Substitutions in a nanobody modelled against a NADAR domain protein

Target, a NADAR domain-containing protein from Cellvibrionaceae: MFAHNTEFEHAIAFSRFDAAHFLSTHAQSSFELEGQCWTSAEHYYQTMKYVNTAYAQRIAAAPSAQEAYRLGNVWWRRKRADFKTVRKTLMTRAIYSIAIQNNDVASALLETGDQLIIENSAYQHFWGIGRDQRGENQLGNIWMDVRQKLREKSQQAQGE

Starting binder, a 120-residue nanobody (VHH): DVQLVESGGGLVQPGGSLRLSCAASGDISSIFVRGWYRQAPGKQRELVATIFSLGRTNYADSVKGRFTISRDNAKNTVYLQMNSLRPEDTAVYYCNAERFSGGLDFDDYWGQGTLVTVSS

Predicted structure:
């Protein structure tokens, strides 16, 4: 008999697409990064797919994170050649920048303690766990890594 | 490599003011954020204020309206103007600078600290 994977039942779950959730990349948690102001992590992430193009400017100016996401996922537009290599780094920089520039996000993140954080929308297997719970959960991993980094900046010397 | 040196700490009466300075040297061209943290005896270090490359600032709620972070790029120096000081502001104040490094690492640089004591 196999045990159910109950760790996900007690995890903090969010959808990347739920703009009302502070962990969502669609949330309107604005930030400064790389000499620009960004309306959401989604605007930054989708814009960086097309860096140094006129199309990137259109994404950056999108009226919502949902529109930025849509514009960044049109199938006929060629992404930067290295996008798969850099996409986790890009998202990490956006999420960390949000956390250190928005006190309410930082506080809410630290209040999650040591709980597992999962992105659980149905079709996000790199960023989330997906419907089958087999995804890499990289967005959850980034939030947990940022949570730990914030903790480290607050800590006294080890052994206290 | 980045070196940070704080100055301006000291003893001040409640309601008084101090101006802290943090001079930076070394490879500062890629610094993403600069700021001030403080640590009172027996407490964790806490954020006080940060300033970003376009001038966005962020403050701890406990210091909003009393403290102002600013910078002089020609001198590579960040300042913390502390007004209306209270005994609970007593701490060692550290300046901090940070840049992204490869992967998920973030390079932090810290000064040695400057003591601020608010006491009558």
């Amino acid at each position: 008999m196999f045990a159910h994977n109950t760790e996900f039942e007690h995890a903090i779950a969010f959808s990347r697409f739920d703009a009302a959730h502070f962990l969502s990349t669609h949330a309107q948690s604005s930030f400064e990064l790389e000499g620009q102001c960004w309306t959401s992590a989604e605007h930054y992430y989708q814009t960086m797919k097309y860096v140094n193009t006129a199309y990137a400017q259109r994404i950056a100016a999108a009226p919502s994170a949902q529109e930025a996401y849509r514009l960044g996922n049109v199938w006929w537009r060629r992404k930067r050649a290295d996008f798969k290599t850099v996409r986790k780094t890009l998202m990490t920089r956006a999420i960390y920048s949000i956390a250190i520039q928005n006190n309410d996000v930082a506080s809410a993140l630290l209040e999650t303690g040591d709980q597992l954080i999962i992105e659980n929308s149905a079709y996000q297997h790199f960023w989330g766990i997906g419907r089958d719970q087999r995804g890499e959960n990289q967005l959850g991993n980034i939030w947990m890594d940022v949570r730990q980094k914030l903790r480290e900046k607050s800590q006294q010397a080890q052994g206290e | 490599d980045v070196q940070l040196v704080e100055s301006g700490g000291g003893l001040v009466q409640p309601g008084g003011s101090l101006r802290l300075s943090c001079a930076a040297s070394g490879d500062i061209s890629s610094i993403f954020v600069r700021g001030w943290y403080r640590q009172a005896p027996g407490k964790q270090r806490e954020l006080v204020a940060t300033i970003f490359s376009l001038g966005r600032t962020n403050y701890a709620d406990s210091v909003k309206g009393r403290f102002t972070i600013s910078r002089d790029n020609a001198k590579n120096t960040v300042y913390l103007q502390m007004n209306s000081l209270r005994p609970e502001d007593t701490a060692v104040y550290y300046c901090n600078a940070e840049r992204f490094s490869g992967g998920l690492d973030f390079d932090d640089y810290w000064g040695q600290g400057t003591l601020v004591t608010v006491s009558s």

The site spans a target strand around Glu32, a helix carrying Arg93, Tyr96, Ile100 and Gln101, and a helix carrying Lys149 and Lys153. The binder's CDR2 meets the strand and the Gln101 region, CDR1 touches Tyr96 and Ile100, CDR3 lies across both helices, and the framework reaches Lys153 and Ser154. Numbering is sequential along each chain, not by an antibody scheme.

All structures and binding effects are computed from modelled interfaces, not measured. Each design adds binder substitutions to the best design so far, called the reference, and is compared with it.

For S53N/E98M/F106L, the predicted binding verdict is an improvement. Binder Met98 packs on target Tyr96 and Lys153, giving up glutamate's hydrogen bond to Tyr96 and its salt bridges to Lys149 and Lys153. Leu106 keeps Tyr96 and Lys149 but leaves Thr92, while Asn53 holds target Glu32 through its backbone alone. With mostly losses among the contacts, the gain has no clear explanation. This design becomes the reference.

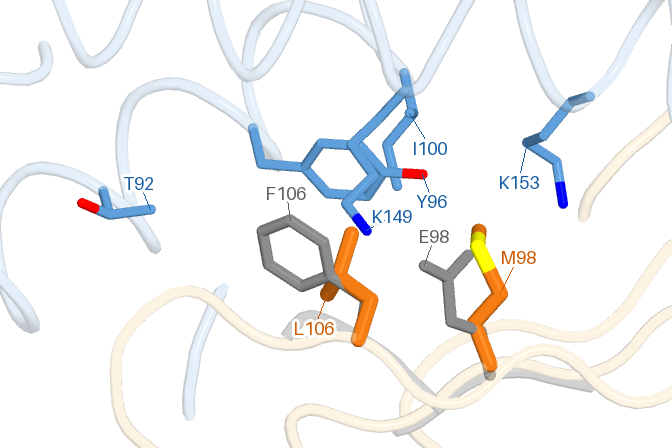
E98M and F106L near target Tyr96, Lys149 and Lys153, with old side chains in gray, new ones in orange and target residues in blue. Only one of the repeated predictions is pictured each time, with dashes for its possible hydrogen bonds; the discussion ignores those that don't recur across predictions.

The modelled interaction between the target and the N53S/N58T variant suffers. Binder Ser53 keeps the backbone bond to target Glu32. Thr58 only packs on target Gln101, whereas asparagine hydrogen-bonds to Asn103 and the Ile100 backbone. The shorter, branched side chain probably cannot reach those partners.

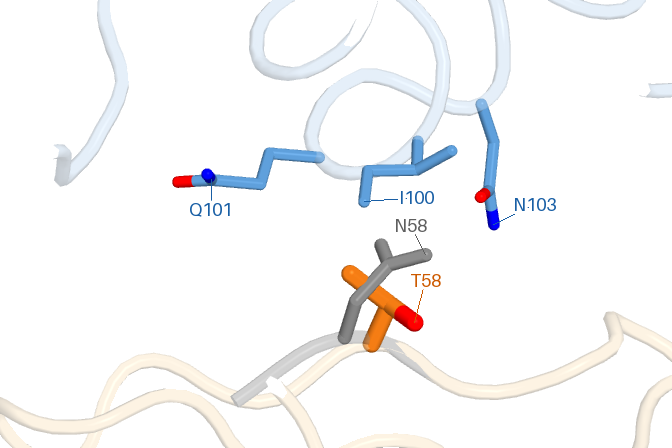
N58T beside target Ile100, Gln101 and Asn103.

The F52Y/F100A/L104S variant's affinity is estimated to be far lower than that of the reference. The binder shifts, and its Tyr52 leaves target Ile100 to pack on Leu33 and Ser97 and hydrogen-bond to Ser97 and Gln101. Ala100 loses phenylalanine's packing on target Arg93 and Tyr96, touching Thr92 and making a backbone bond to Arg93 instead. Ser104 loses Lys88 and Thr92. Shrinking both CDR3 side chains may remove support for the original pose.

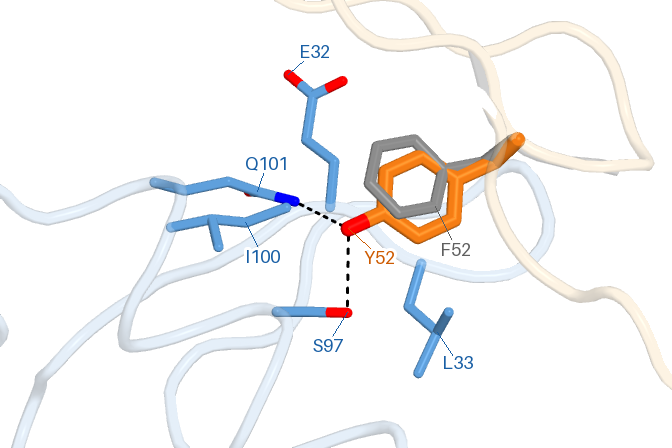
F52Y near target Leu33, Ser97, Ile100 and Gln101, with the old binder laid onto the new pose.

The predicted effect of L54H/M98L/L104W on binding is strongly negative. In the reference, binder Leu54 packs on target Glu32, Gly35 and Gln36, Met98 on Tyr96 and Lys153, and Leu104 on Lys88 and Thr92. The variant cannot be placed reliably, so its contacts offer no explanation.

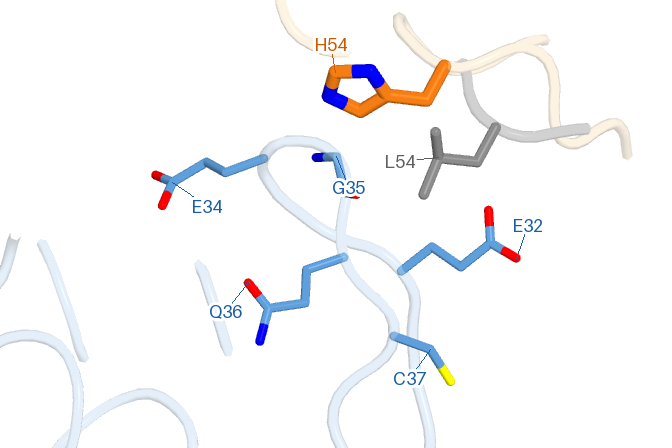
L54H beside target Glu32, Gly35 and Gln36.

With F52Y/N53S/M98E, predicted binding holds about steady. Binder Tyr52 keeps target Ile100 and Gln101 and adds Glu32, to which Ser53 gains a hydrogen bond. Glu98 recovers its bond to target Tyr96 and its salt bridge to Lys153. Tyrosine can evidently be accommodated at 52, and polar contacts at 98 may roughly match methionine's packing. The reference is unchanged.

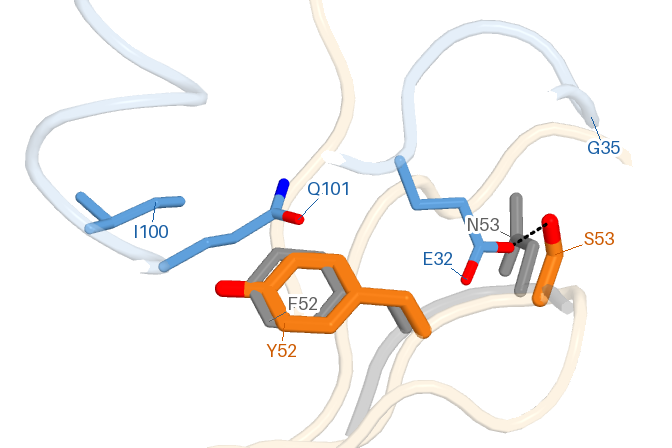
F52Y and N53S near target Glu32, Ile100 and Gln101.

The modelled interaction suffers greatly with N58H/M98W/F100G. These substitutions replace the binder amide that bonds to target Ile100 and Asn103, enlarge the residue against Tyr96 and Lys153, and remove the ring on Arg93 and Tyr96. No dependable binding geometry emerges to show which matters most.

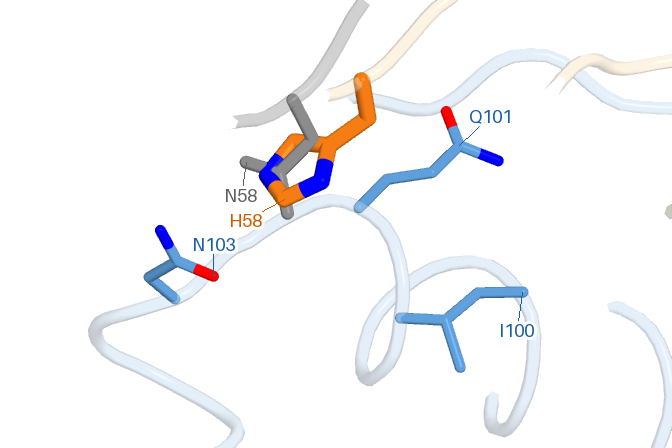
N58H beside target Ile100, Gln101 and Asn103.

Affinity for Y59L/F100Y/G102I is estimated to be far below that of the reference. Binder Leu59 preserves the backbone bond to target Asn103. Tyr100 stays on target Arg93 but trades Tyr96 for Leu33, and Ile102 finds no lasting partner where glycine grazes Arg93. These modest changes do not explain so large a drop, although replacing a flexible glycine might strain the loop.

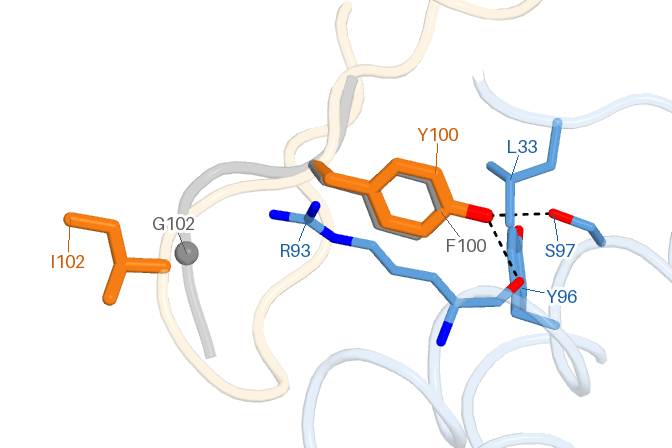
F100Y and G102I near target Leu33, Arg93 and Tyr96.

The predicted effect of F52M/Y59F/L106A is roughly neutral. Binder Met52 packs on target Glu32 and Gln101 but leaves Ile100, which binder Val33 and Met98 now contact. Phe59 keeps the backbone bond to target Asn103, and Ala106 still touches Tyr96 while its backbone bonds to Lys149. Neighbouring residues appear to compensate for the lost bulk. The substitutions are not carried forward.

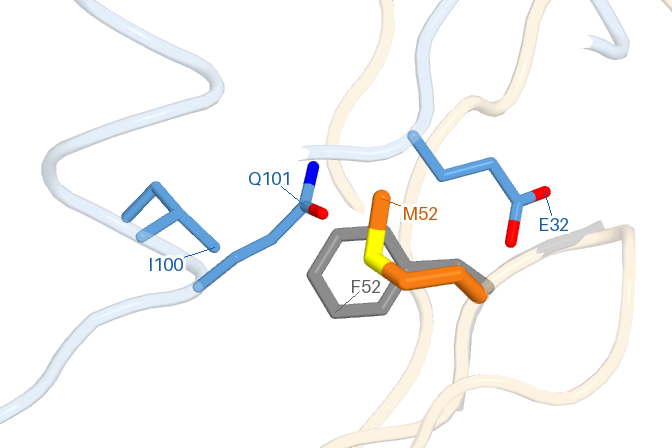
F52M beside target Glu32, Ile100 and Gln101.

For N58D/F100Y, the predicted verdict is much weaker binding, and the model finds no trustworthy pose. Unlike asparagine, binder Asp58 has no side-chain donor for the backbone carbonyl of target Ile100. Tyr100 adds a hydroxyl to the ring that packs on target Arg93 and Tyr96. Both designs containing F100Y fare badly, but neither isolates it.

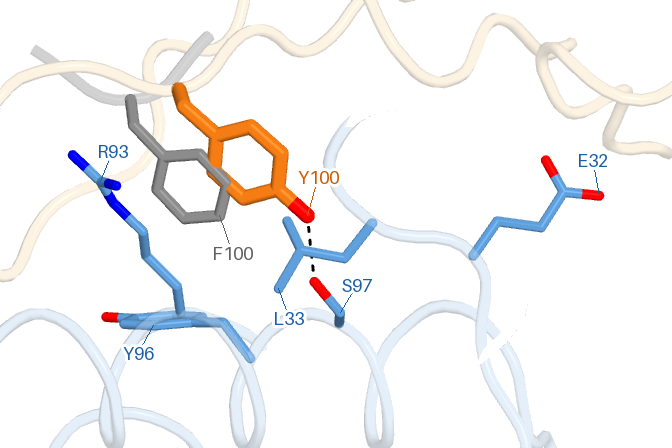
F100Y near target Leu33, Arg93 and Tyr96.

The modelled interaction benefits from S30G/V33G/L104Y. Binder Tyr104 packs on target Lys88 and Thr89, where leucine meets Lys88 and Thr92, and its flat ring may suit the lysine's hydrocarbon chain. Neither new glycine makes a stable contact, but binder Phe32, between them, moves from target Ile100 to Leu33 and Ser97. Binder Met98 moves from Lys153 to Ile100. A more flexible CDR1 could permit this repacking, though the contributions cannot be separated. This design becomes the reference.

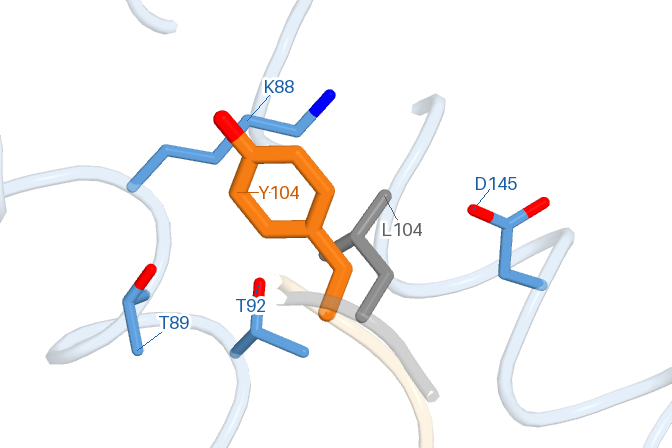
L104Y beside target Lys88, Thr89 and Thr92.

The F52S/M98W variant is estimated to bind more weakly than the reference. Binder Trp98 packs on target Ile100 as methionine does. Ser52 hydrogen-bonds to target Glu32 but gives up the ring's packing on Ile100 and Gln101, and binder Phe32 loses Leu33 and Ser97. The polar contact apparently does not repay the lost packing.

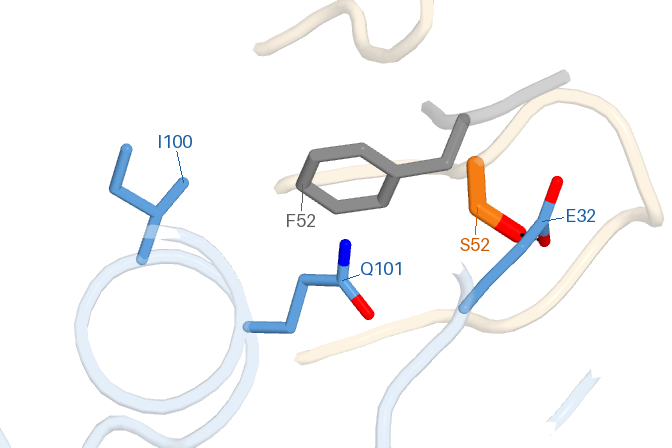
F52S beside target Glu32, Ile100 and Gln101.

The computed effect of F52L/R56L/D108W is strongly negative, with no reliable placement of the binder. Besides replacing the ring at 52, the design removes binder Arg56, which hydrogen-bonds to target Ser30, Gln101 and Asn102, and Asp108, which forms salt bridges with Lys149 and Lys153. The hydrophobic replacements cannot reproduce these interactions, a plausible cause of the decline.

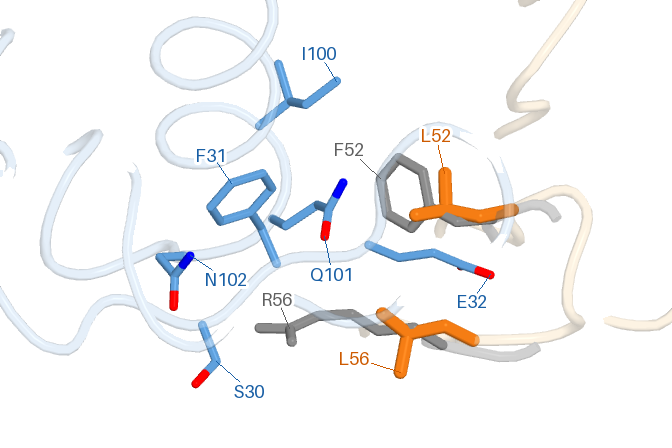
R56L and F52L near target Ser30, Glu32, Ile100, Gln101 and Asn102.

With F52Y/L54R/D108L, predicted binding is much worse, and the pose is again uncertain. Tyr52 is tolerated in an earlier design, which points to the other substitutions. Binder Arg54 brings a long, charged chain to leucine's place by target Gly35 and Gln36, and Leu108 removes the negative charge facing target Lys149 and Lys153.

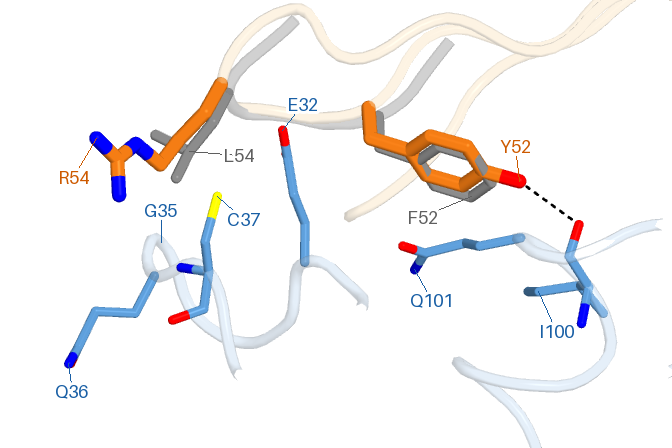
L54R and F52Y near target Glu32, Gly35, Gln36, Ile100 and Gln101.

The modelled interaction suffers with F52Q/R56S/N58S. Binder Gln52 packs on target Glu32 and Gln101 but misses Ile100. Ser56 only brushes Glu32, losing arginine's hydrogen bonds, and Ser58 keeps target Asn103 but not the Ile100 backbone. The serines seem too short to sustain the CDR2 network.

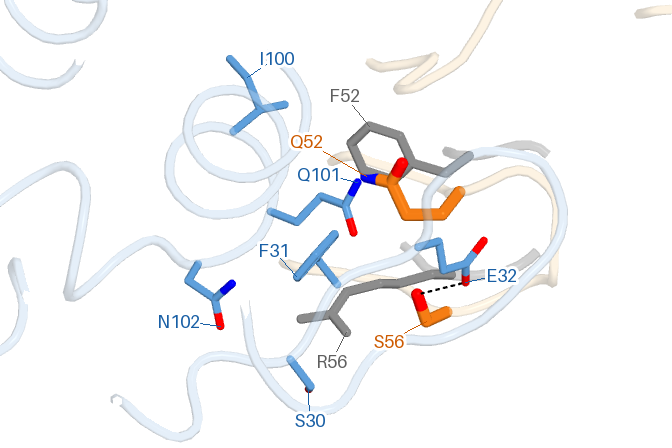
R56S and F52Q near target Ser30, Glu32, Ile100, Gln101 and Asn102.

The estimated affinity of F52Y/L54G/L106F is far lower than that of the reference, and the complex cannot be modelled with confidence. Binder Gly54 has no side chain to pack on target Glu32, Gly35 and Gln36. Phe106 restores the starting residue, but may fit poorly now that Leu106 packs on target Tyr96 and Ile100 and bonds to Lys149 through its backbone.

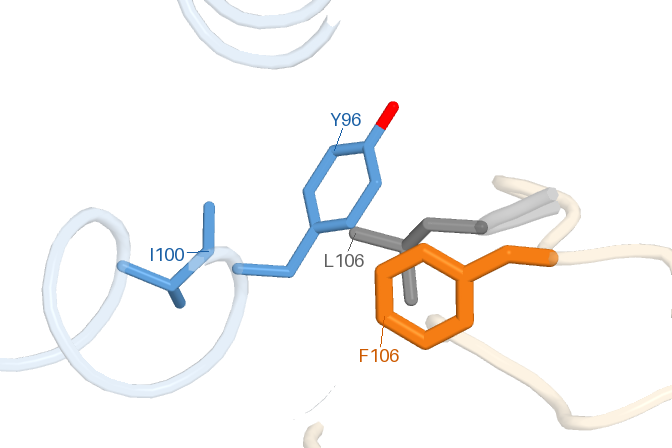
L106F beside target Tyr96 and Ile100, with the variant laid onto the earlier design's pose.

The predicted effect of F32Y/D107I is positive. Binder Tyr32 retains phenylalanine's packing on target Leu33 and Ser97 and adds hydrogen bonds to Ser97 and Gln101. Position 107 has no persistent target contact as either residue. The new hydroxyl is therefore the likelier source of the gain, although an indirect effect of Ile107 remains possible. This design becomes the reference.

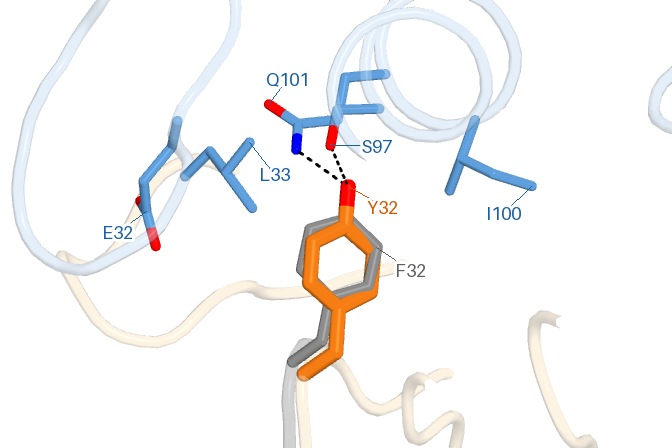
F32Y beside target Leu33, Ser97 and Gln101.

The best design overall thus carries S30G/F32Y/V33G/S53N/E98M/L104Y/F106L/D107I. Its interface is modelled with confidence, and it is predicted to bind far better than the starting nanobody.

Final binder: DVQLVESGGGLVQPGGSLRLSCAASGDISGIYGRGWYRQAPGKQRELVATIFNLGRTNYADSVKGRFTISRDNAKNTVYLQMNSLRPEDTAVYYCNAMRFSGGYDLIDYWGQGTLVTVSS

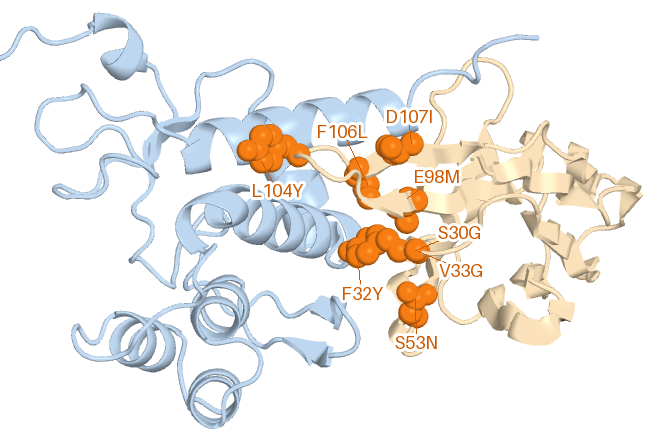
The final complex, with the target in pale blue, the binder in pale orange and side chains that differ from the start as orange spheres.

For this target, the predictions favor a binder that packs against the helix running from Lys88 to Gln101, with polar contacts on either side. In CDR1, they favor tyrosine at 32, reaching target Ser97 and Gln101, in a loop with glycines at 30 and 33. In CDR2, they favor a large, mostly nonpolar residue at 52, leucine at 54 against the target strand, and the hydrogen-bonding side chains of Arg56 and Asn58. In CDR3, they favor Phe100 on target Arg93 and Tyr96, Tyr104 on Lys88 and Thr89, flexible nonpolar residues at 98 and 106 near Ile100, and Asp108 facing Lys149 and Lys153. The binder framework adds contacts from target Lys153 to Ala157.

The predictions weigh against serine or glutamine at binder position 52, loss of the charge at 56 or 108, and the replacements tried for Leu54, Asn58 and Phe100. Because every design combines substitutions, these preferences for individual positions remain inferences.